Side-chain swaps in a minibinder against a Streptomyces transposase

The target was a transposase from an unclassified Streptomyces, possibly just one domain of it: MVVDTSFFRSETSQKLRAEGHQKGREEGLAQGLAKGLLLVIASRGITLDDELRTRVAECEEADQLGKWLERTATATTAEEIFAQDPEDN

The starting binder had 93 residues: NKKKKKKLKKKIKRLASLIKVLVFKDNEDEEEEEEFEEELEEVLEEEFENEEEMKKKILRLFRRALRRRRRVLSRDFRREMMRIFIRILRRNN

Modelled complex:
Amino acid sequence: MVVDTSFFRSETSQKLRAEGHQKGREEGLAQGLAKGLLLVIASRGITLDDELRTRVAECEEADQLGKWLERTATATTAEEIFAQDPEDN
Amino acid sequence: NKKKKKKLKKKIKRLASLIKVLVFKDNEDEEEEEEFEEELEEVLEEEFENEEEMKKKILRLFRRALRRRRRVLSRDFRREMMRIFIRILRRNN
């Protein structure tokens, strides 16, 4: 007897797969940017204290990680990378 | 213009160091990294009519480098990196 697998490929299963795929892409992007940022900082010899290192590793906001990574193009210190926007000061 | 061109080349070299870390650090094929560096130097020595042509050629080089690692670097990551490179090159400082 052949088990009919079409039942397991119902519309509900397709919806769950699509939602999981989108969430995985967003989480994967943030994880990739965080990993890349830490690699770049280390390769340039910039020292991070434990607080900053944890802050990057745990960040789930791709926009924030992208801004920090963008700053690495010109920054030479951790303070320059992680500084608050000038308008706050 | 000579000062502005020098500043752009410095920025491009800094971006190339990002590419080397993000694209080539895990890559055991040193020949690919050498090819990237040779192409980069050719662009830096080339005479361009304006900075926009230089930026376009540099961005094509960076996009190509990211695409060679598409089995490791997701499309979303590569696309976001290109957006970051464009923003950096667009800045005046």

The site lay on the target's helices, where Leu29, Leu33, Leu39, Val40, Leu69 and Ala73 formed a nonpolar surface with Gly32 and Gly36, accompanied by the charged Arg25, Arg44 and Glu70. The binder met it mainly with its first and fourth helices. All structures and binding outcomes here were computed, not measured. Each mutant was made from, and compared with, the best binder so far, called the reference.

The first mutant took arginine 14 to phenylalanine, leucine 18 to phenylalanine, valine 21 to leucine and lysine 57 to phenylalanine. Arg14 had made a backbone hydrogen bond with target Arg44, Leu18 and Val21 had rested on target Val40, and Lys57 had no steady partner. Relative to the reference, the swaps were predicted to strongly disfavor complex formation. No reliable pose emerged, perhaps because larger side chains crowded the first helix's binding face.

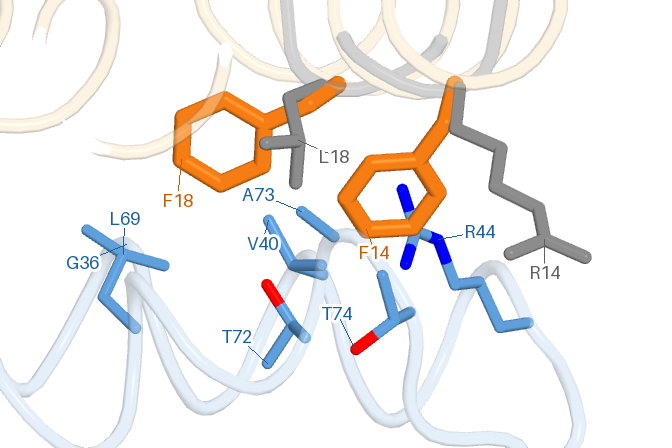
Arginine 14 and leucine 18 to phenylalanine near target Val40, Arg44 and Ala73, with old side chains gray, new ones orange and target residues blue. In every panel, a dashed line is a polar contact in that particular model; the text follows the consensus of the predictions, so the two can differ.

Next came arginine 14 to lysine, serine 17 to leucine, lysine 25 to valine and aspartate 76 to leucine. Arg14 and Ser17 had hydrogen-bonded to target Arg44, Lys25 had touched target Leu39, and Asp76 had formed a salt bridge with target Arg25. Here predicted binding fell sharply, and the binder's placement became uncertain. Leucine can replace neither a hydroxyl nor a carboxylate, so both target arginines probably lost partners.

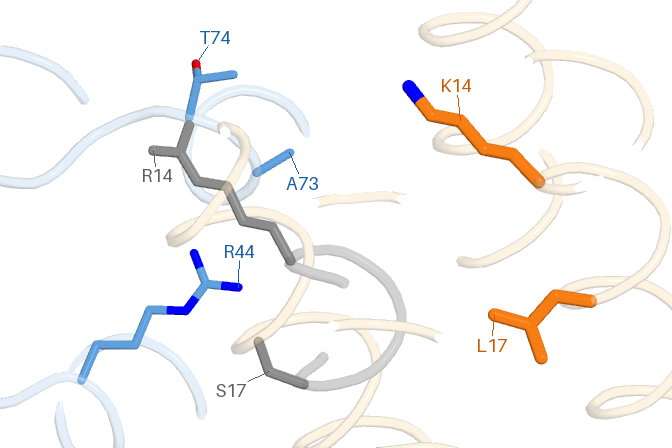
Arginine 14 to lysine and serine 17 to leucine beside target Arg44, Ala73 and Thr74.

Arginine 14 and serine 17, the partners of target Arg44, then both went to proline, with leucine 22 to valine and glutamate 80 to glutamine. Leu22 had lain against target Gly36 and Val40, and Glu80 against target Leu29 and Leu33. Modelled binding was much reduced, with no convincing complex. Proline lacks the backbone hydrogen a helix uses, so the first helix may have been distorted.

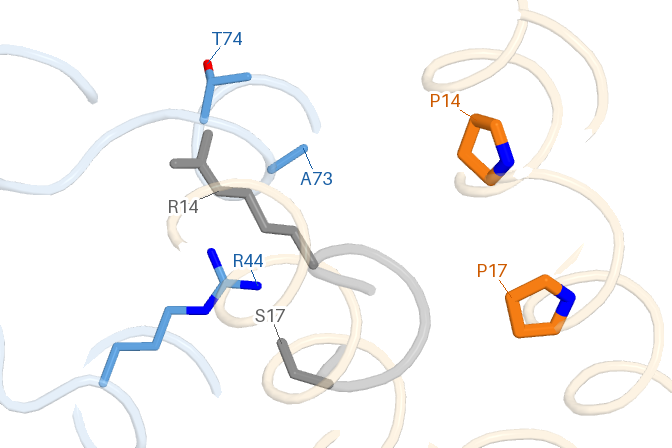
Arginine 14 and serine 17 to proline near target Arg44 and Ala73.

Another mutant paired leucine 18 to aspartate with isoleucine 84 to threonine. Leu18 had covered target Val40, and Ile84 target Gly66, Leu69 and Glu70. So edited, the binder was expected to bind far less strongly. It found no dependable pose, plausibly because burying polar groups against nonpolar ones is costly.

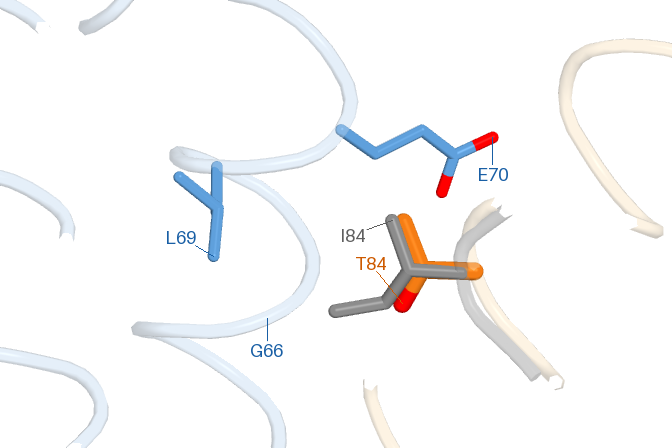
Isoleucine 84 to threonine beside target Gly66, Leu69 and Glu70.

Leucine 15 to valine came with methionine 81 to phenylalanine. Leu15 had only grazed target Ala73, while Met81 had leaned on target Leu69. In the prediction, the pair strongly disfavored the complex, leaving its geometry unresolved. A rigid ring may have fitted poorly where flexible methionine had sat.

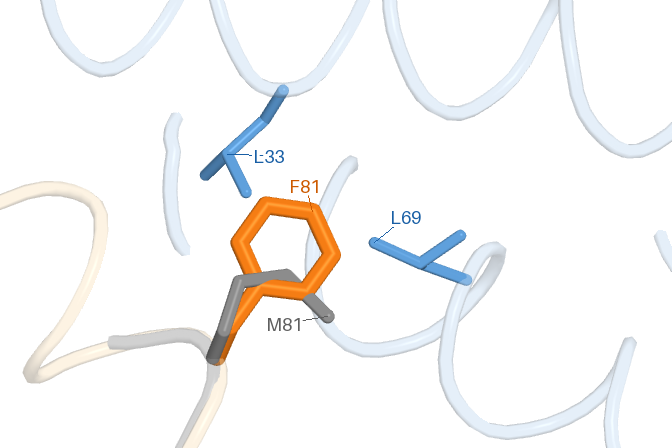
Methionine 81 to phenylalanine near target Leu33 and Leu69.

The next mutant took leucine 15 to isoleucine and phenylalanine 77 to tyrosine. Leu15 was at the interface's fringe, whereas Phe77 had lain across target Leu29, Gly32 and Leu33. Here the swaps raised predicted binding, and this mutant became the reference. Tyr77 kept the same partners, and Ile15 had no steady one. Binder Leu22 gained target Leu69 and binder Arg91 packed against target Glu70, while binder Arg14 lost its backbone bond to target Arg44. A small reseating may explain the gain, but neither swap could be credited alone.

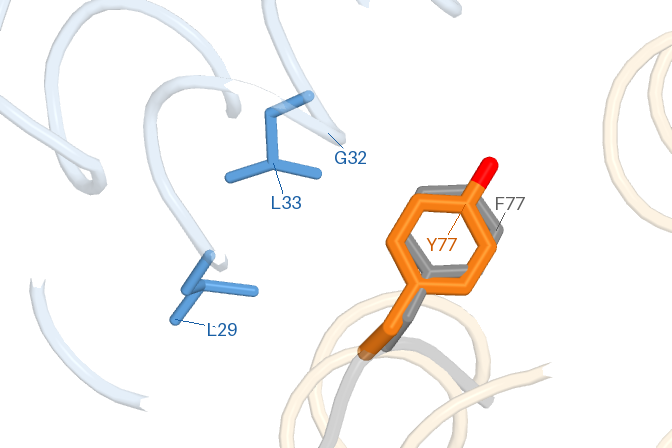
Phenylalanine 77 to tyrosine against target Leu29, Gly32 and Leu33.

Aspartate 76 to glutamate followed, with isoleucine 88 to arginine. Asp76 had paired with target Arg25, and Ile88 had sat on target Glu70 and Ala73. Computed binding dropped steeply, and no trustworthy pose remained. The longer acid may have misplaced the salt bridge, or arginine may have been too long and polar beside target Ala73.

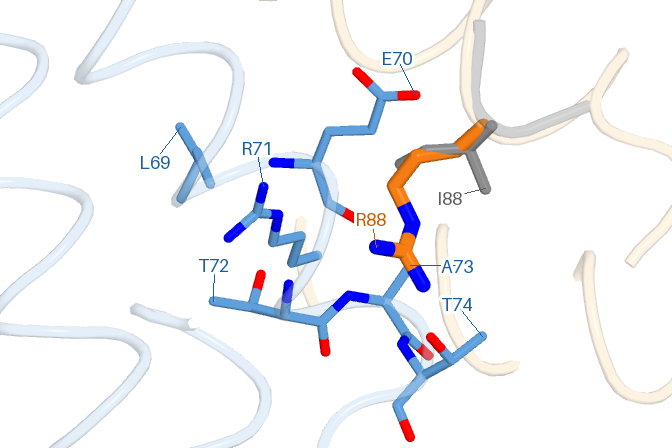
Isoleucine 88 to arginine near target Glu70 and Ala73.

Then came leucine 18 to glutamine, leucine 22 to phenylalanine, glutamate 80 to isoleucine and arginine 91 to asparagine. The leucines had shared target Val40, Glu80 had touched target Leu33, and Arg91 had salt-bridged target Glu70. This mutant was predicted to bind much more weakly and could not be placed with confidence. Added polarity and bulk over target Val40, or the missing charge pair, could have been responsible.

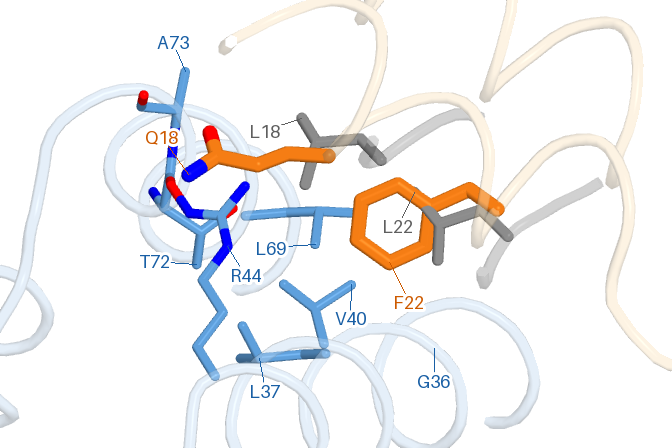
Leucine 22 to phenylalanine and leucine 18 to glutamine around target Gly36, Val40 and Leu69.

Tyrosine 77 to leucine was combined with arginine 91 to valine. The ring had covered target Leu29, Gly32 and Leu33, and the arginine had paired with target Glu70. Relative to the reference, the swaps seemed to disfavor the modelled complex. Leu77 kept the ring's partners, but Val91 held nothing steadily. Binder Val21 and Leu22 slipped off target Val40, and binder Arg14 regained its bond to target Arg44 while bringing like charges close. Looser packing and poorer electrostatics probably both contributed.

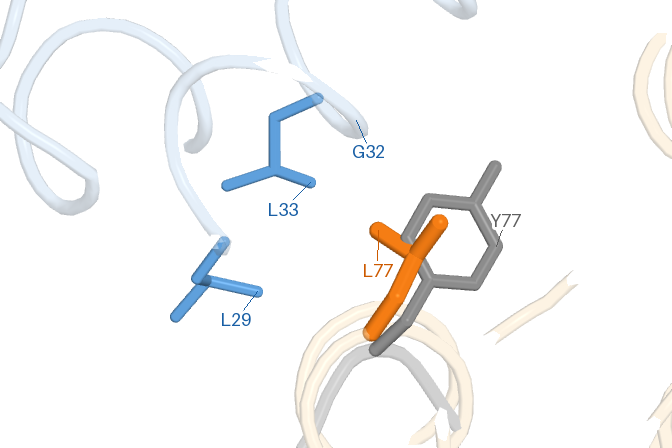
Tyrosine 77 to leucine against target Leu29, Gly32 and Leu33.

A further mutant took leucine 18 to histidine, valine 21 to methionine, arginine 75 to glutamate and arginine 87 to histidine. Leu18 had touched target Val40 and Ala73, Val21 target Leu39 and Val40, and Arg87 target Glu70; Arg75 had no regular contact. Here predicted binding was greatly lowered, with no settled pose. Histidine may have been too polar at 18, and too short and weakly charged at 87.

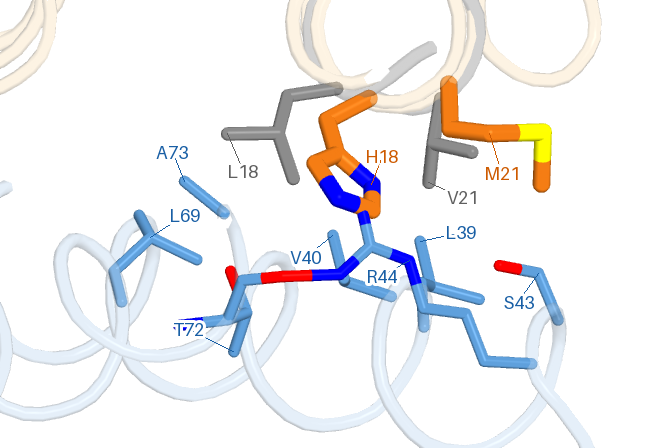
Leucine 18 to histidine and valine 21 to methionine near target Leu39, Val40 and Ala73.

Next were arginine 14 to asparagine, leucine 18 to methionine, lysine 25 to glutamine and isoleucine 88 to leucine. Arg14 had hydrogen-bonded to the backbone of target Ala73 and Thr74, and Leu18 had touched target Val40 and Ala73. Lys25 had brushed target Leu39, and Ile88 had met target Glu70 and Ala73. Modelled binding improved, making this the reference. Asn14 hydrogen-bonded to target Arg44 and the Ala73 backbone, Met18 additionally reached target Leu69, Gln25 settled on target Leu39, and Leu88 kept its predecessor's partners. Binder Ile84 left target Gly66 and Leu69, and binder Arg91 stopped packing on target Glu70. A neutral amide beside target Arg44 and a flexible nonpolar chain at 18 plausibly helped, though no swap was tested alone.

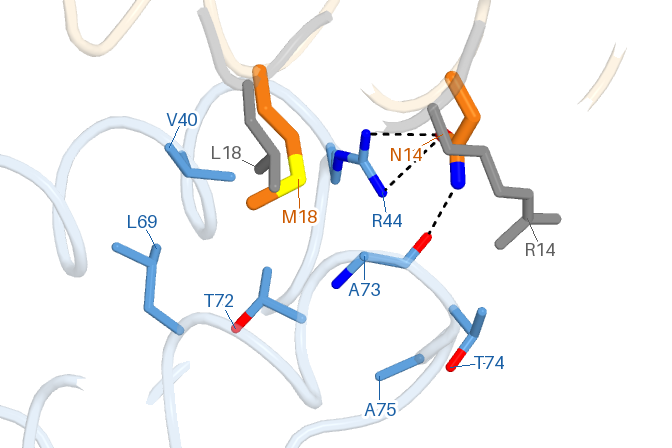
Leucine 18 to methionine and arginine 14 to asparagine among target Val40, Arg44, Leu69 and Ala73.

Isoleucine 15 to proline then accompanied methionine 18 to phenylalanine, valine 21 to leucine and tyrosine 77 to phenylalanine. Ile15 had no steady partner, Met18 and Val21 had shared target Val40, and Tyr77 had covered target Gly32 and Leu33. The edited binder was expected to bind far less strongly, and its position was indeterminate. Proline could have kinked the first helix, or the larger side chains could have crowded it.

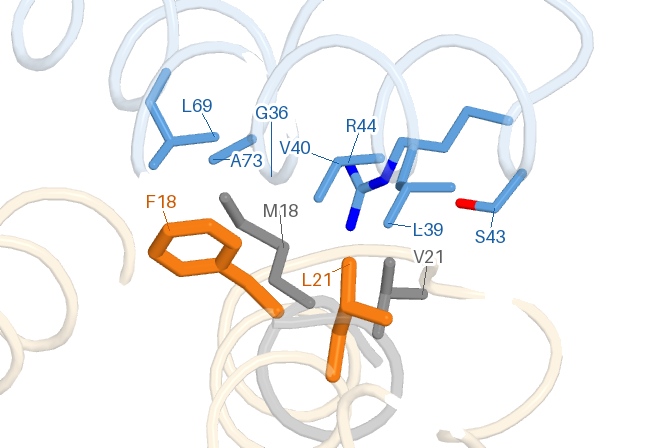
Methionine 18 to phenylalanine and valine 21 to leucine near target Leu39, Val40 and Leu69.

Asparagine 14 to phenylalanine came with leucine 22 to glutamate. Asn14 had linked target Arg44 and Ala73, and Leu22 had nestled among target Gly36, Val40 and Leu69. The swaps were predicted to weigh heavily against complex formation, and no credible pose appeared. Lost side-chain hydrogen bonding and a charge on the nonpolar patch were both likely costs.

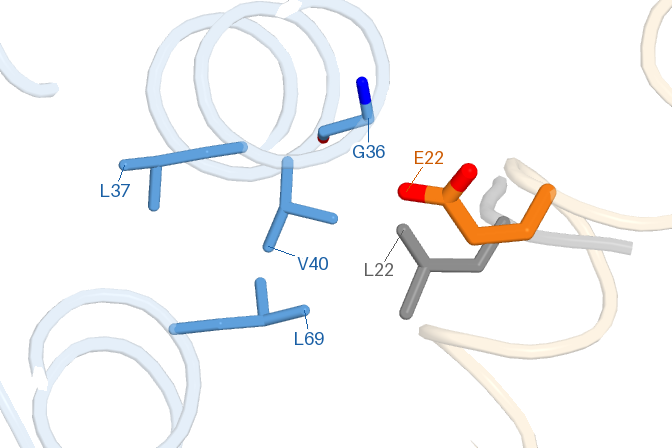
Leucine 22 to glutamate among target Gly36, Val40 and Leu69.

Another mutant took tyrosine 77 to phenylalanine and glutamate 80 to aspartate. Both old residues had touched target Leu33, the tyrosine also Gly32. Here these modest swaps sharply lowered computed binding and left the docking uncertain. The contacts did not explain so large a fall. The starting binder had docked with Phe77, which tentatively pointed to aspartate, a shorter residue and poorer helix former.

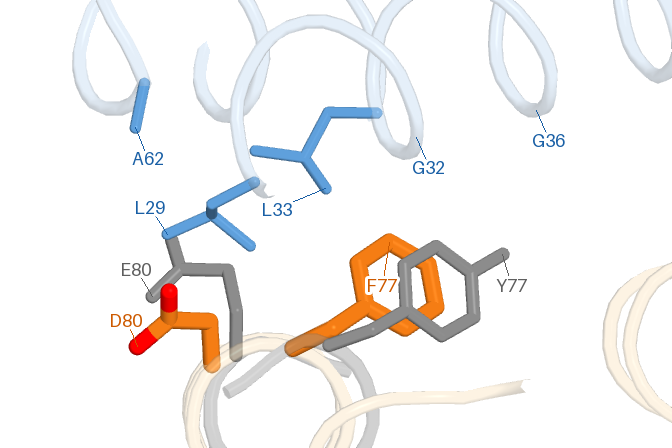
Tyrosine 77 to phenylalanine and glutamate 80 to aspartate near target Leu29, Gly32 and Leu33.

Leucine 22 to glutamate returned, with arginine 87 to glutamate, leucine 88 to isoleucine and arginine 91 to methionine. Leu22 had occupied the patch around target Val40. Arg87 had salt-bridged target Glu70, Leu88 had rested against it, and Arg91 had hydrogen-bonded to its backbone and to target Thr74. Predicted binding was greatly reduced, without a well-defined complex. Besides the charge at 22, an acid facing target Glu70 probably turned attraction into repulsion.

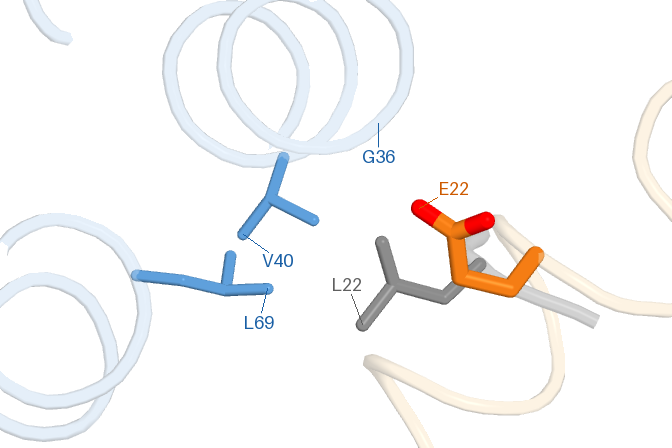
Leucine 22 to glutamate beside target Gly36, Val40 and Leu69.

Then came methionine 18 to phenylalanine, leucine 44 to glutamate, aspartate 76 to phenylalanine and leucine 88 to isoleucine. Met18 and Leu88 had shared target Ala73, Asp76 had paired with target Arg25, and Leu44, in the binder's second helix, had no lasting target contact. This mutant was expected to bind much less strongly, and gave no reliable arrangement. Crowding at 18, the lost salt bridge or a disturbed binder fold could each have contributed.

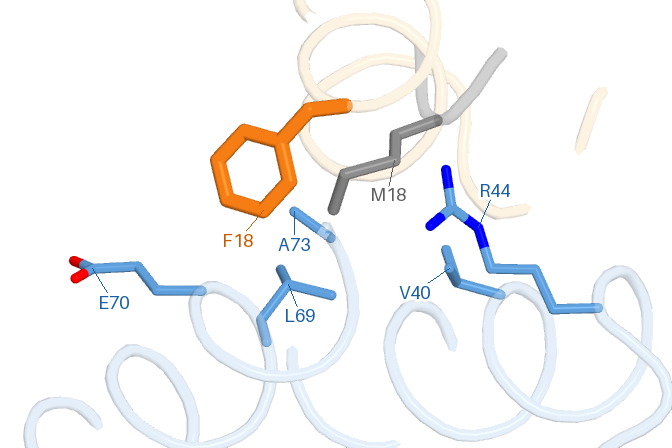
Methionine 18 to phenylalanine near target Val40, Leu69 and Ala73.

Leucine 22 to phenylalanine was paired with glutamate 80 to proline. Leu22 had touched target Gly36, Val40 and Leu69, and Glu80 target Leu33. Relative to the reference, the swaps strongly disfavored the predicted complex. Phe22 traded target Val40 for Leu33, and Pro80 touched target Leu29 instead of Leu33. Other contacts formed, but binder Gln25 lost target Leu39 and binder Tyr77 lost target Leu33. The ring may have shifted the packing while proline strained the fourth helix.

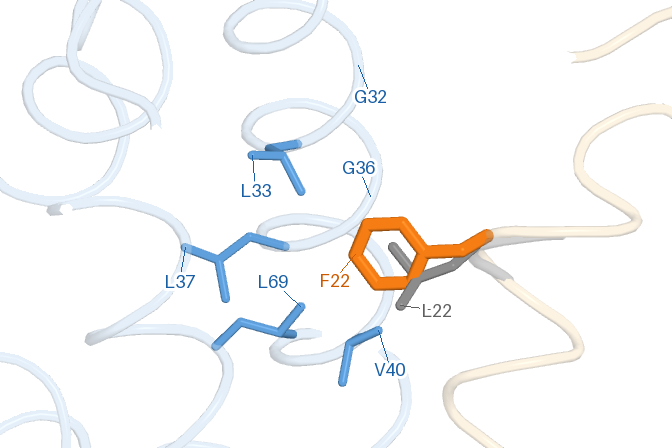
Leucine 22 to phenylalanine among target Leu33, Gly36, Val40 and Leu69.

The best design carried Asn14, Ile15, Met18, Gln25, Tyr77 and Leu88. It had a confidently modelled interface and was predicted to bind far better than the start: NKKKKKKLKKKIKNIASMIKVLVFQDNEDEEEEEEFEEELEEVLEEEFENEEEMKKKILRLFRRALRRRRRVLSRDYRREMMRIFIRLLRRNN

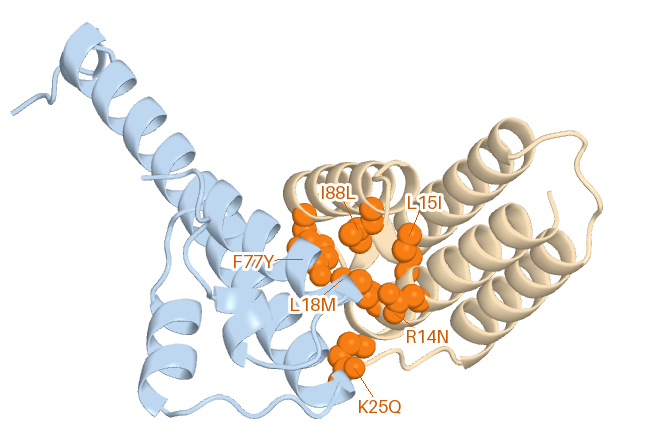
The final complex, with the target pale blue, the binder pale orange and side chains differing from the start as orange spheres.

Because swaps always came in groups, preferences at single positions remained inferences. The predictions favored nonpolar, nonaromatic side chains at binder positions 18, 21 and 22 over target Leu39, Val40 and Leu69, with methionine at 18, and leucine at 88 against target Ala73. They favored tyrosine at 77 over target Gly32 and Leu33, glutamate at 80 beside it, and glutamine at 25 on target Leu39. Around this packing, they favored small neutral hydrogen-bonders at binder 14 and 17 for target Arg44, aspartate at 76 for target Arg25, and arginines at 87 and 91 for target Glu70 and Thr74. They weighed against prolines in the binding helices, polar or aromatic side chains at 18 and 22, and removing the partners of the target's charged residues.